# Mutating a nanobody against a plasmid stabilization system protein

The target was a plasmid stabilization system protein from Hyphomicrobiales: MREIKESESFGAAVTALGGYRAIDKAMEAIVEGLYRNPFGFDSHQNDWCSFRYARTKRIDSIPPLIVIFTIEENGDVVLQHVEEDDNPYIE

The starting nanobody, numbered sequentially, was: DVQLVESGGGSVQAGGSLRLSCAASGKGLSILAMGWFRQAPGKEREGVAAGSIKFPQTYYADSVKGRFTVSLDNAENTVYLQMNSLKPEDTALYYCAAEYFRPSSSGGLTSTFYWGQGTQVTVSS

Modelled complex:
């Protein structure tokens, strides 16, 4: 069974945004995809950094976010970072 | 615009140590990672060591593992390279680099490297 874990760096980033309420609906929007097929998310990879990410839409008062995660060899997802998307889409 | 200010290069005997530092400055930039490349005469530029600013991920070239340590001061956007047990083959021009990323309006991430001017490290027998 695949698990979704939270790293210490993710926790610190959530705190910097104002706590879990600052991201809750954005996380709800992506959690099924993270469970079912985290490999379907976009990736960034070079020798320095390797990670996958999800860009979320504005949901209520929650601005668009970027959620950064990695996938362990056993298939578990580790949430690594989250921040406000400073280049949001234009409607 | 991004500026990288390097310091710490110099000459040292084999077995010695040096510590490089590099501070990044620039308004409103989201730094993903900072690190070091090097280039010796007649050789291709190679990555040496790097660390992610946003989460704990480090990179080391095989040739420097166990001898070099990268560290970051995220508050100062500064990367350090502690170089121990230096060998003549470590002689090179060492470049600081910073990887910046921005989400693209087309849905992906765009990333760009910014480069310092380089600092010479010379290791003699």
């Amino acid at each position: 069974m695949r698990e979704i874990k939270e790293s210490e760096s993710f926790g610190a980033a959530v705190t910097a945004l104002g706590g879990y309420r600052a991201i809750d609906k954005a996380m709800e929007a992506i959690v099924e995809g993270l469970y079912r097929n985290p490999f379907g998310f976009d990736s960034h990879q070079n020798d320095w950094c390797s990670f996958r990410y999800a860009r979320t839409k504005r949901i209520d008062s929650i601005p668009p976010l970027i959620v950064i995660f990695t996938i362990e060899e056993n298939g578990d997802v580790v949430l690594q970072h989250v921040e406000e998307d400073d280049n949001p889409y234009i409607e | 615009d991004v500026q990288l200010v390097e310091s710490g290069g110099g000459s040292v005997q084999a077995g010695g140590s040096l510590r490089l530092s590099c501070a990044a400055s620039g308004k409103g930039l989201s730094i993903l990672a900072m690190g070091w490349f090097r280039q010796a005469p007649g050789k291709e530029r190679e990555g040496v060591a790097a660390g992610s600013i946003k989460f704990p991920q480090t990179y080391y070239a095989d040739s420097v593992k166990g001898r070099f340590t990268v560290s970051l001061d995220n508050a100062e956007n500064t990367v350090y390279l502690q170089m121990n047990s230096l060998k003549p083959e470590d002689t090179a021009l060492y470049y600081c680099a910073a990887e910046y990323f921005r989400p693209s309006s087309s849905g992906g991430l765009t990333s760009t490297f910014y480069w310092g001017q380089g600092t010479q490290v010379t290791v003699s027998s």

All structures and outcomes here were computed, not measured, and real binding may differ.

(1) E99T+F101R, in the binder's CDR3, seemed to hurt predicted binding severely. E99 had hydrogen-bonded to target H44 and N46, while F101 had only grazed target I66, I68 and E83. The model could not place this candidate reliably, so neither mutation could be singled out. The starting design remained the incumbent.

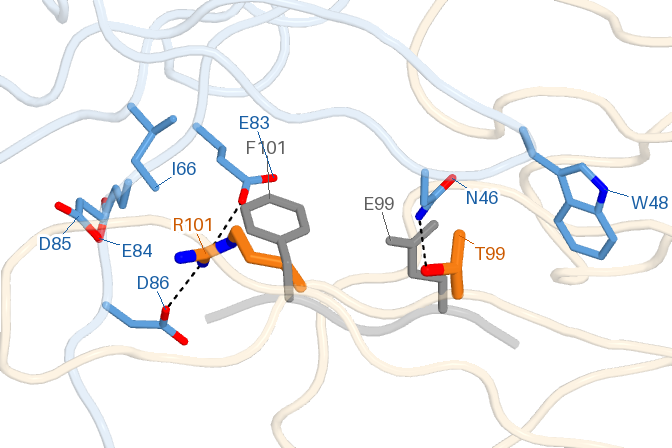
E99T+F101R near target N46, W48, E83 and D86, with old side chains gray, new ones orange and target residues blue. In every panel, a dashed line is a polar contact in that particular model; a bond that most other predictions lack is treated as absent in the text.

(2) The model suggested that Q57I+G107Q left affinity lower than before. Q57 in CDR2 had hydrogen-bonded to the backbone of target S50, which an isoleucine side chain cannot do. In CDR3, Q107 lacked the glycine's backbone bond to target R55. Either loss might have outweighed the contacts gained elsewhere.

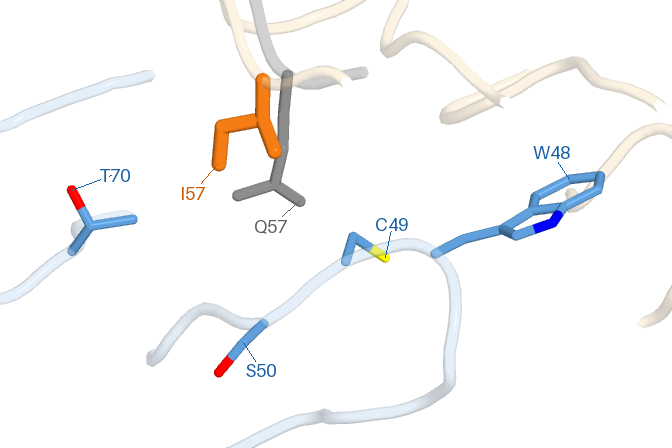
Q57I with target W48, C49, S50 and T70.

(3) Relative to the incumbent, S30Q in CDR1 made an equivalent predicted binder and was not kept. Serine had brushed target E83; the longer glutamine brushed E83 and D86 without bonding to either.

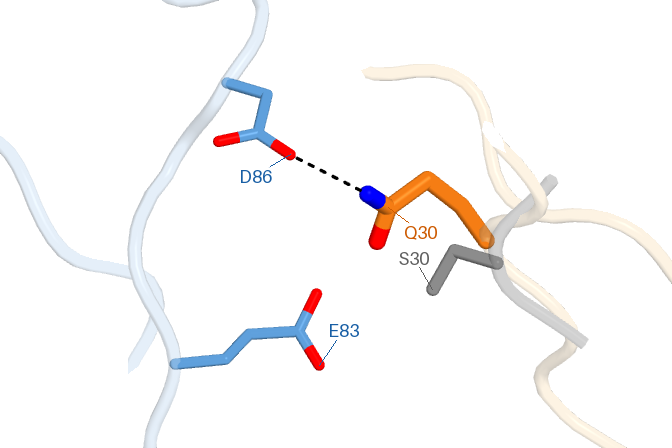
S30Q with target E83 and D86.

(4) After A50D+Y59L+E99L, the binder was expected to show a large loss in affinity, and no dependable complex emerged. In CDR2, A50 and Y59 had both lain against target W48, while E99 had supplied hydrogen bonds nearby. Burying an aspartate against tryptophan was one plausible cost, though it was not tested alone.

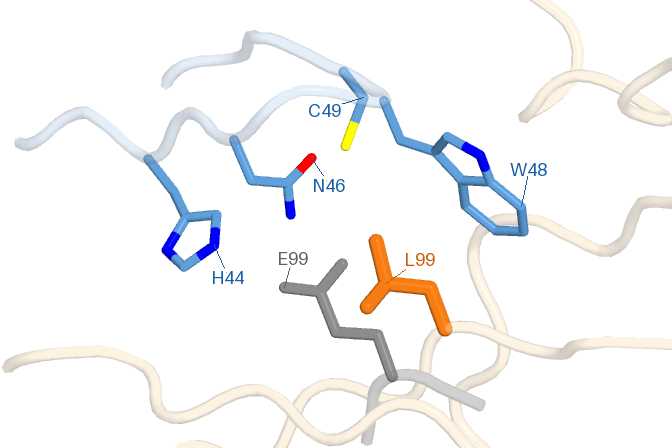
E99L with target H44, N46, W48 and C49.

(5) According to the structural model, S30N increased binding, and this candidate became the incumbent. Asparagine turned a glancing contact with target E83 into a hydrogen bond. Its amide apparently sat at a suitable distance, where glutamine's had not.

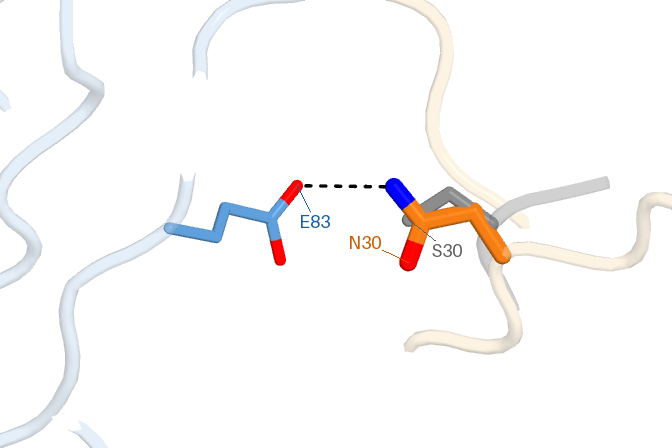
S30N with target E83.

(6) R102Y in CDR3 seemed not to matter for predicted binding and was not adopted. Although R102 had paired with target D86 in the starting model, it had no persistent partner in the incumbent, and tyrosine found none either.

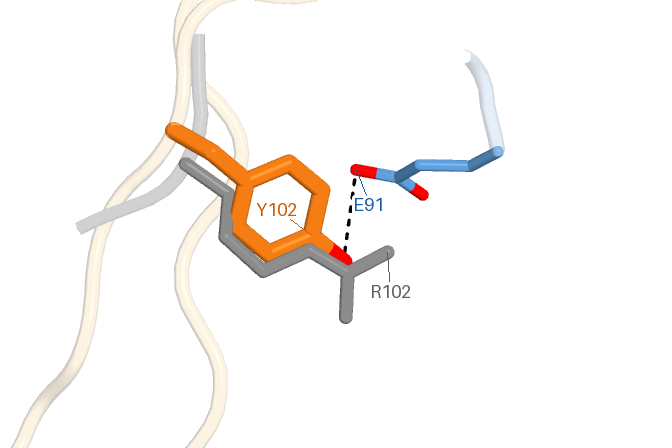
R102Y with target E91.

(7) The model put affinity far lower after L32S+Y59S+L109W. Serine at CDR1 position 32 gave up leucine's contacts with target C49 and F51, and S59 scarcely reached target D47 and W48. In CDR3, W109 still met target F51 and Y53 and added H44, but bonds from binder N30 and G107 disappeared. Shrinking the hydrophobic surface probably contributed.

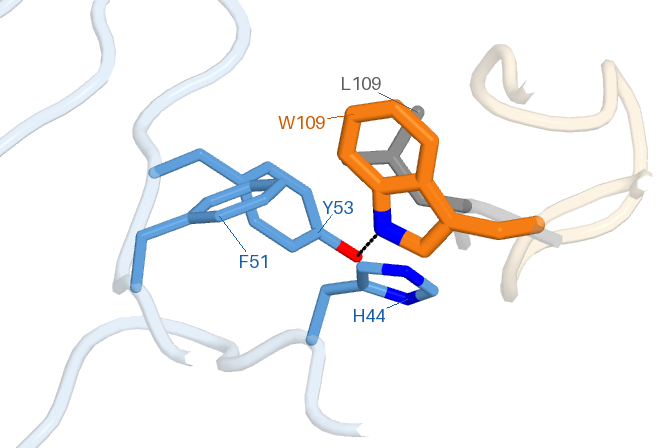
L109W with target H44, F51 and Y53.

(8) F55W+P103V+G107D made a poorer predicted binder than the incumbent. In CDR2, W55 traded target T70 for H81. In CDR3, V103 touched target R55 but lost proline's contacts with I66 and N87. Neither D107 nor its neighbor G108 retained a backbone bond to target R55, suggesting a disturbed loop.

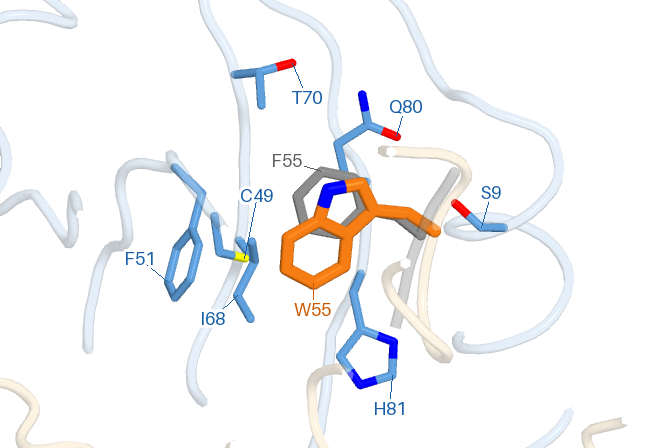
F55W with target F51, I68, T70, Q80 and H81.

(9) N30H+S111R was expected to bring a steep loss in affinity. H30 preserved the hydrogen bond to target E83, and R111 in CDR3, like serine, only skimmed target H44. These local contacts explained little. Elsewhere, however, binder K54 lost its salt bridge to target E83, and binder L32 and F55 lost some packing.

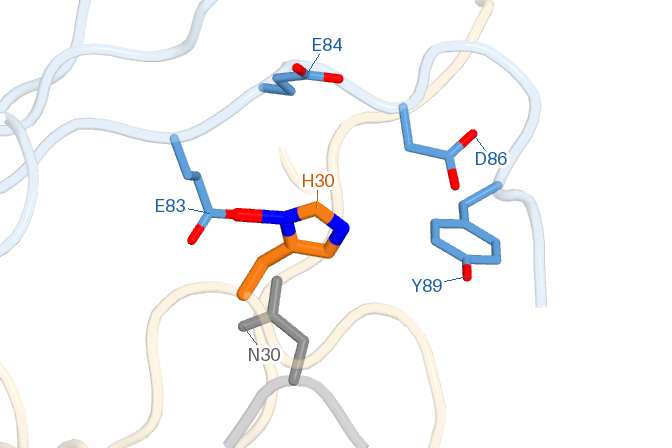
N30H with target E83, E84, D86 and Y89.

(10) In the model, P56L+G108I+F113T sharply decreased binding and left the docking uncertain. P56 in CDR2 had been peripheral. In CDR3, G108 had bonded through its backbone to target R55, and F113 had rested against target W48. Losing that aromatic ring or altering either loop's shape could have been responsible.

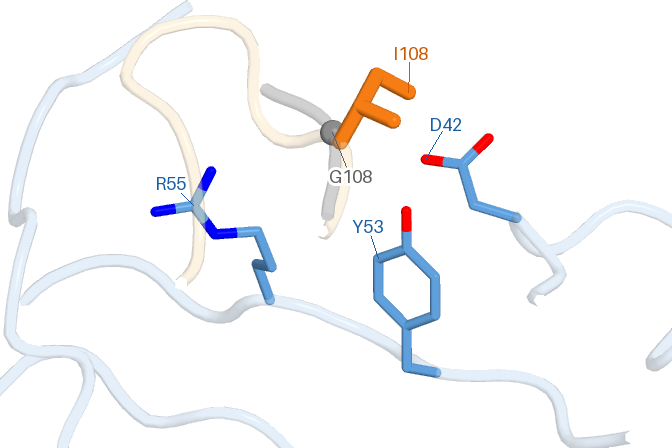
G108I with target D42, Y53 and R55.

(11) P103L appeared to make no difference to predicted binding and was set aside. Leucine kept contact with target I66 and added Y53 and R55, but backbone bonds from position 103 to target N87 and from binder G108 to target R55 vanished. Gains and losses may have cancelled.

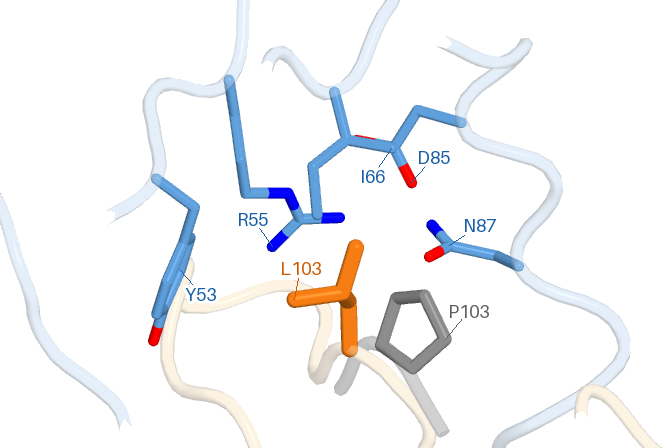
P103L with target Y53, R55, I66 and N87.

(12) The model suggested that A33G in CDR1 lowered affinity. Alanine's methyl group had pressed against target W48, which glycine hardly reached. This lone mutation implied that even a small hydrophobic contact there mattered, although added backbone flexibility could also have played a part.

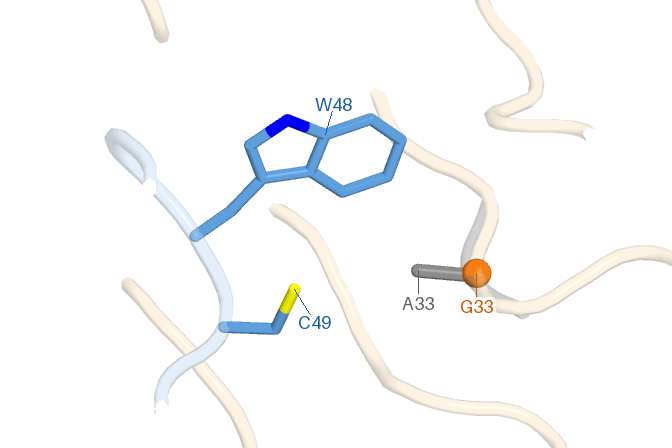
A33G with target W48 and C49.

(13) P103F+G108R+L109I made a better predicted binder, which became the incumbent. F103 spread across target Y53, R55, I66 and N87, and R108 formed a salt bridge with target D42. I109 kept leucine's contacts with target F51 and Y53, including the backbone bond to Y53, and added H44. Broader packing and charge pairing together apparently outweighed several losses, among them binder N30's bond to target E83.

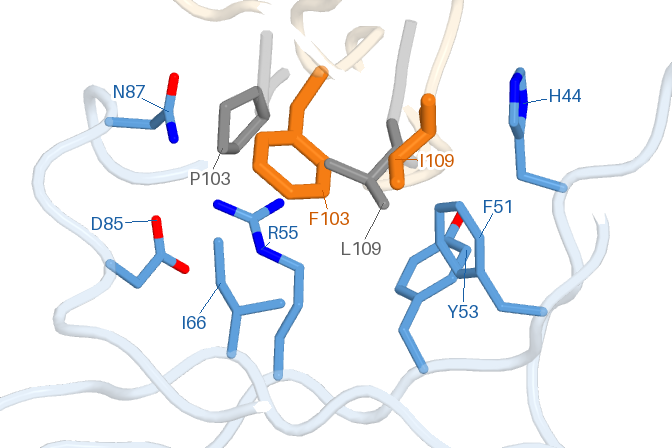
P103F+L109I with target H44, F51, Y53, R55 and I66.

(14) After F55V+T110S, the binder was expected to show parity with the incumbent, which was retained. Valine held target F51 and Q80 but released I68 and T70, while binder P56 settled against target Q80. CDR3 position 110 had no lasting contact in either form. A ring at position 55 therefore looked dispensable.

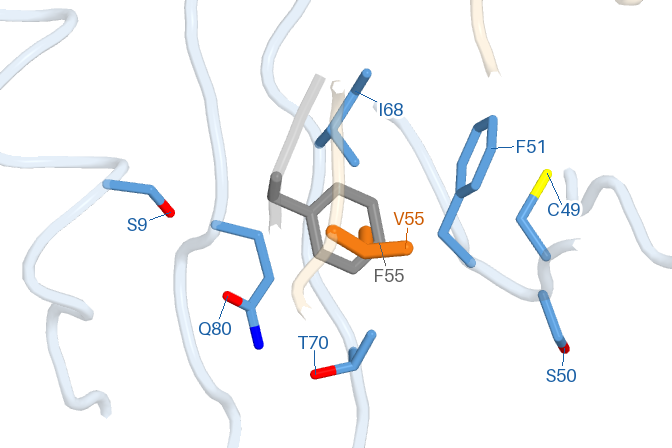
F55V with target F51, I68, T70 and Q80.

(15) According to the model, N30Q+A50W+R108K greatly decreased binding. Q30 gained a bond to the backbone of target D86, and K108 preserved the salt bridge to target D42. W50 still touched target W48, but binder A33 no longer did, suggesting that the bulky indole had crowded this site.

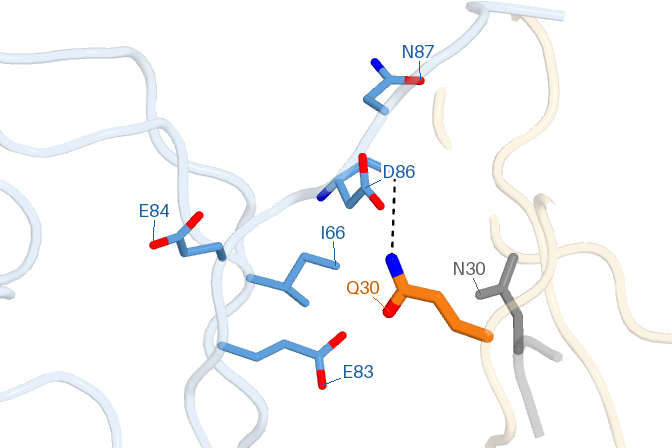
N30Q with target E83, D86 and N87.

(16) G107N+I109V seemed to hurt predicted binding. N107 touched target Y89, whereas glycine had lain loosely beside D42, Y53 and R55. The shorter V109 retained target H44 and Y53 but lost F51, and binder L32 and K54 also shed contacts. Thinner packing was a possible cause.

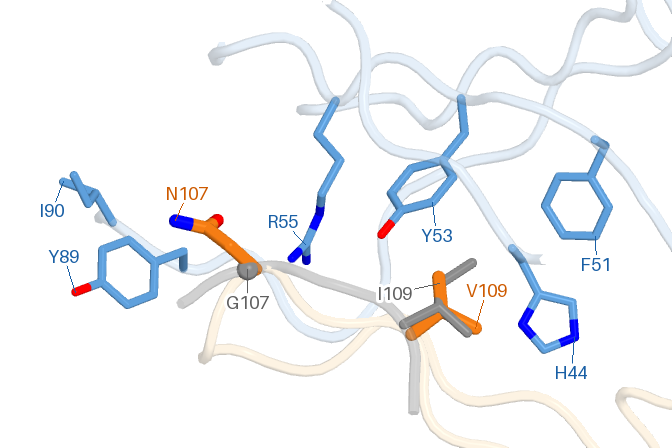
G107N+I109V with target H44, F51, Y53 and Y89.

(17) The model suggested that L29S+F55V+F101R raised affinity, and the candidate became the incumbent. S29 in CDR1 merely brushed target E83, and V55 behaved as in candidate 14. R101 replaced a marginal phenylalanine contact with salt bridges to target E83 and D86. This charge match was the likeliest contributor, though it was not isolated and the same mutation had appeared in candidate 1.

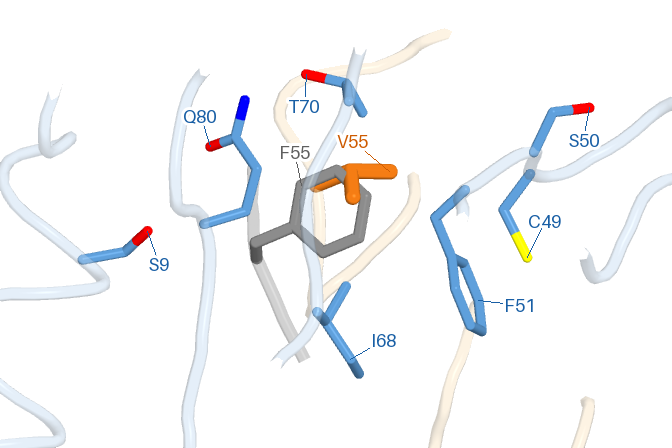
F55V with target C49, F51, I68 and Q80.

(18) Relative to the incumbent, E99I+F113Y made a better predicted binder and was kept. I99 exchanged hydrogen bonds to target H44 and N46 for packing against N46 and W48. Y113 shifted from target W48 to D47, bonding to its side chain and backbone, as phenylalanine's ring could not. Binder K27 and S52 also gained polar contacts. Glutamate was thus not essential at position 99, despite candidates 1 and 4.

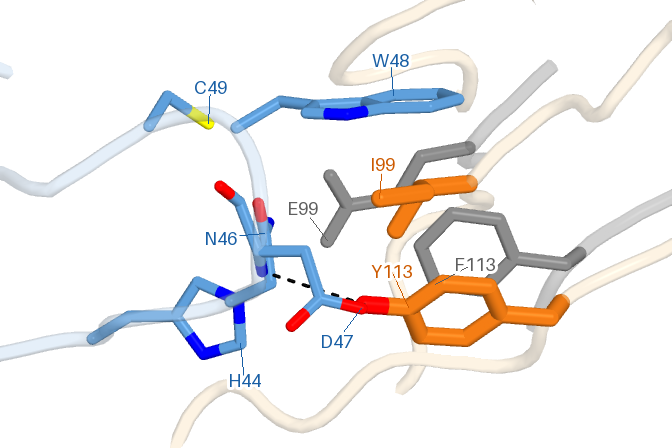
E99I+F113Y with target H44, N46, D47 and W48.

The best design carried L29S+S30N+F55V+E99I+F101R+P103F+G108R+L109I+F113Y and had a confidently modelled interface, with predicted binding far above that of the start: DVQLVESGGGSVQAGGSLRLSCAASGKGSNILAMGWFRQAPGKEREGVAAGSIKVPQTYYADSVKGRFTVSLDNAENTVYLQMNSLKPEDTALYYCAAIYRRFSSSGRITSTYYWGQGTQVTVSS

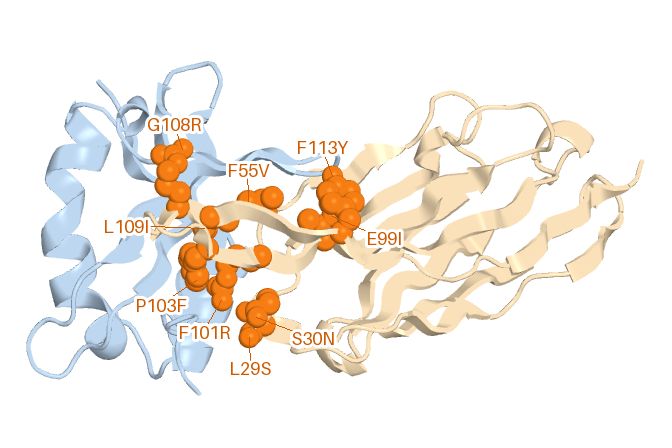
The final complex, with the target pale blue, the binder pale orange and side chains that differ from the start as orange spheres.

The predictions favored a close hydrophobic enclosure for target W48, built from binder A33, A50, Y59, A97, I99 and framework F37. Alanine suited positions 33 and 50. Along the target's strands, they favored nonpolar side chains: binder L32, V55 and I109 against F51, I109 also against H44 and Y53, and F103 against R55 and I66. Hydrogen bonds from the backbone of binder G107 and I109 to target R55 and Y53 completed this surface.

Around these patches, the predictions favored positive charges facing the target's acids: binder K54 and R101 at E83, K27 at D86, and R108 at D42. A hydrogen-bonding tyrosine at binder position 113 suited target D47. Asparagine at position 30 helped early, but its bond did not persist.

They disfavored glycine at binder position 33 and, less certainly because the mutations came in groups, charge or bulk at 50, smaller side chains at 32, 59, 109 and 113, and replacement of G107.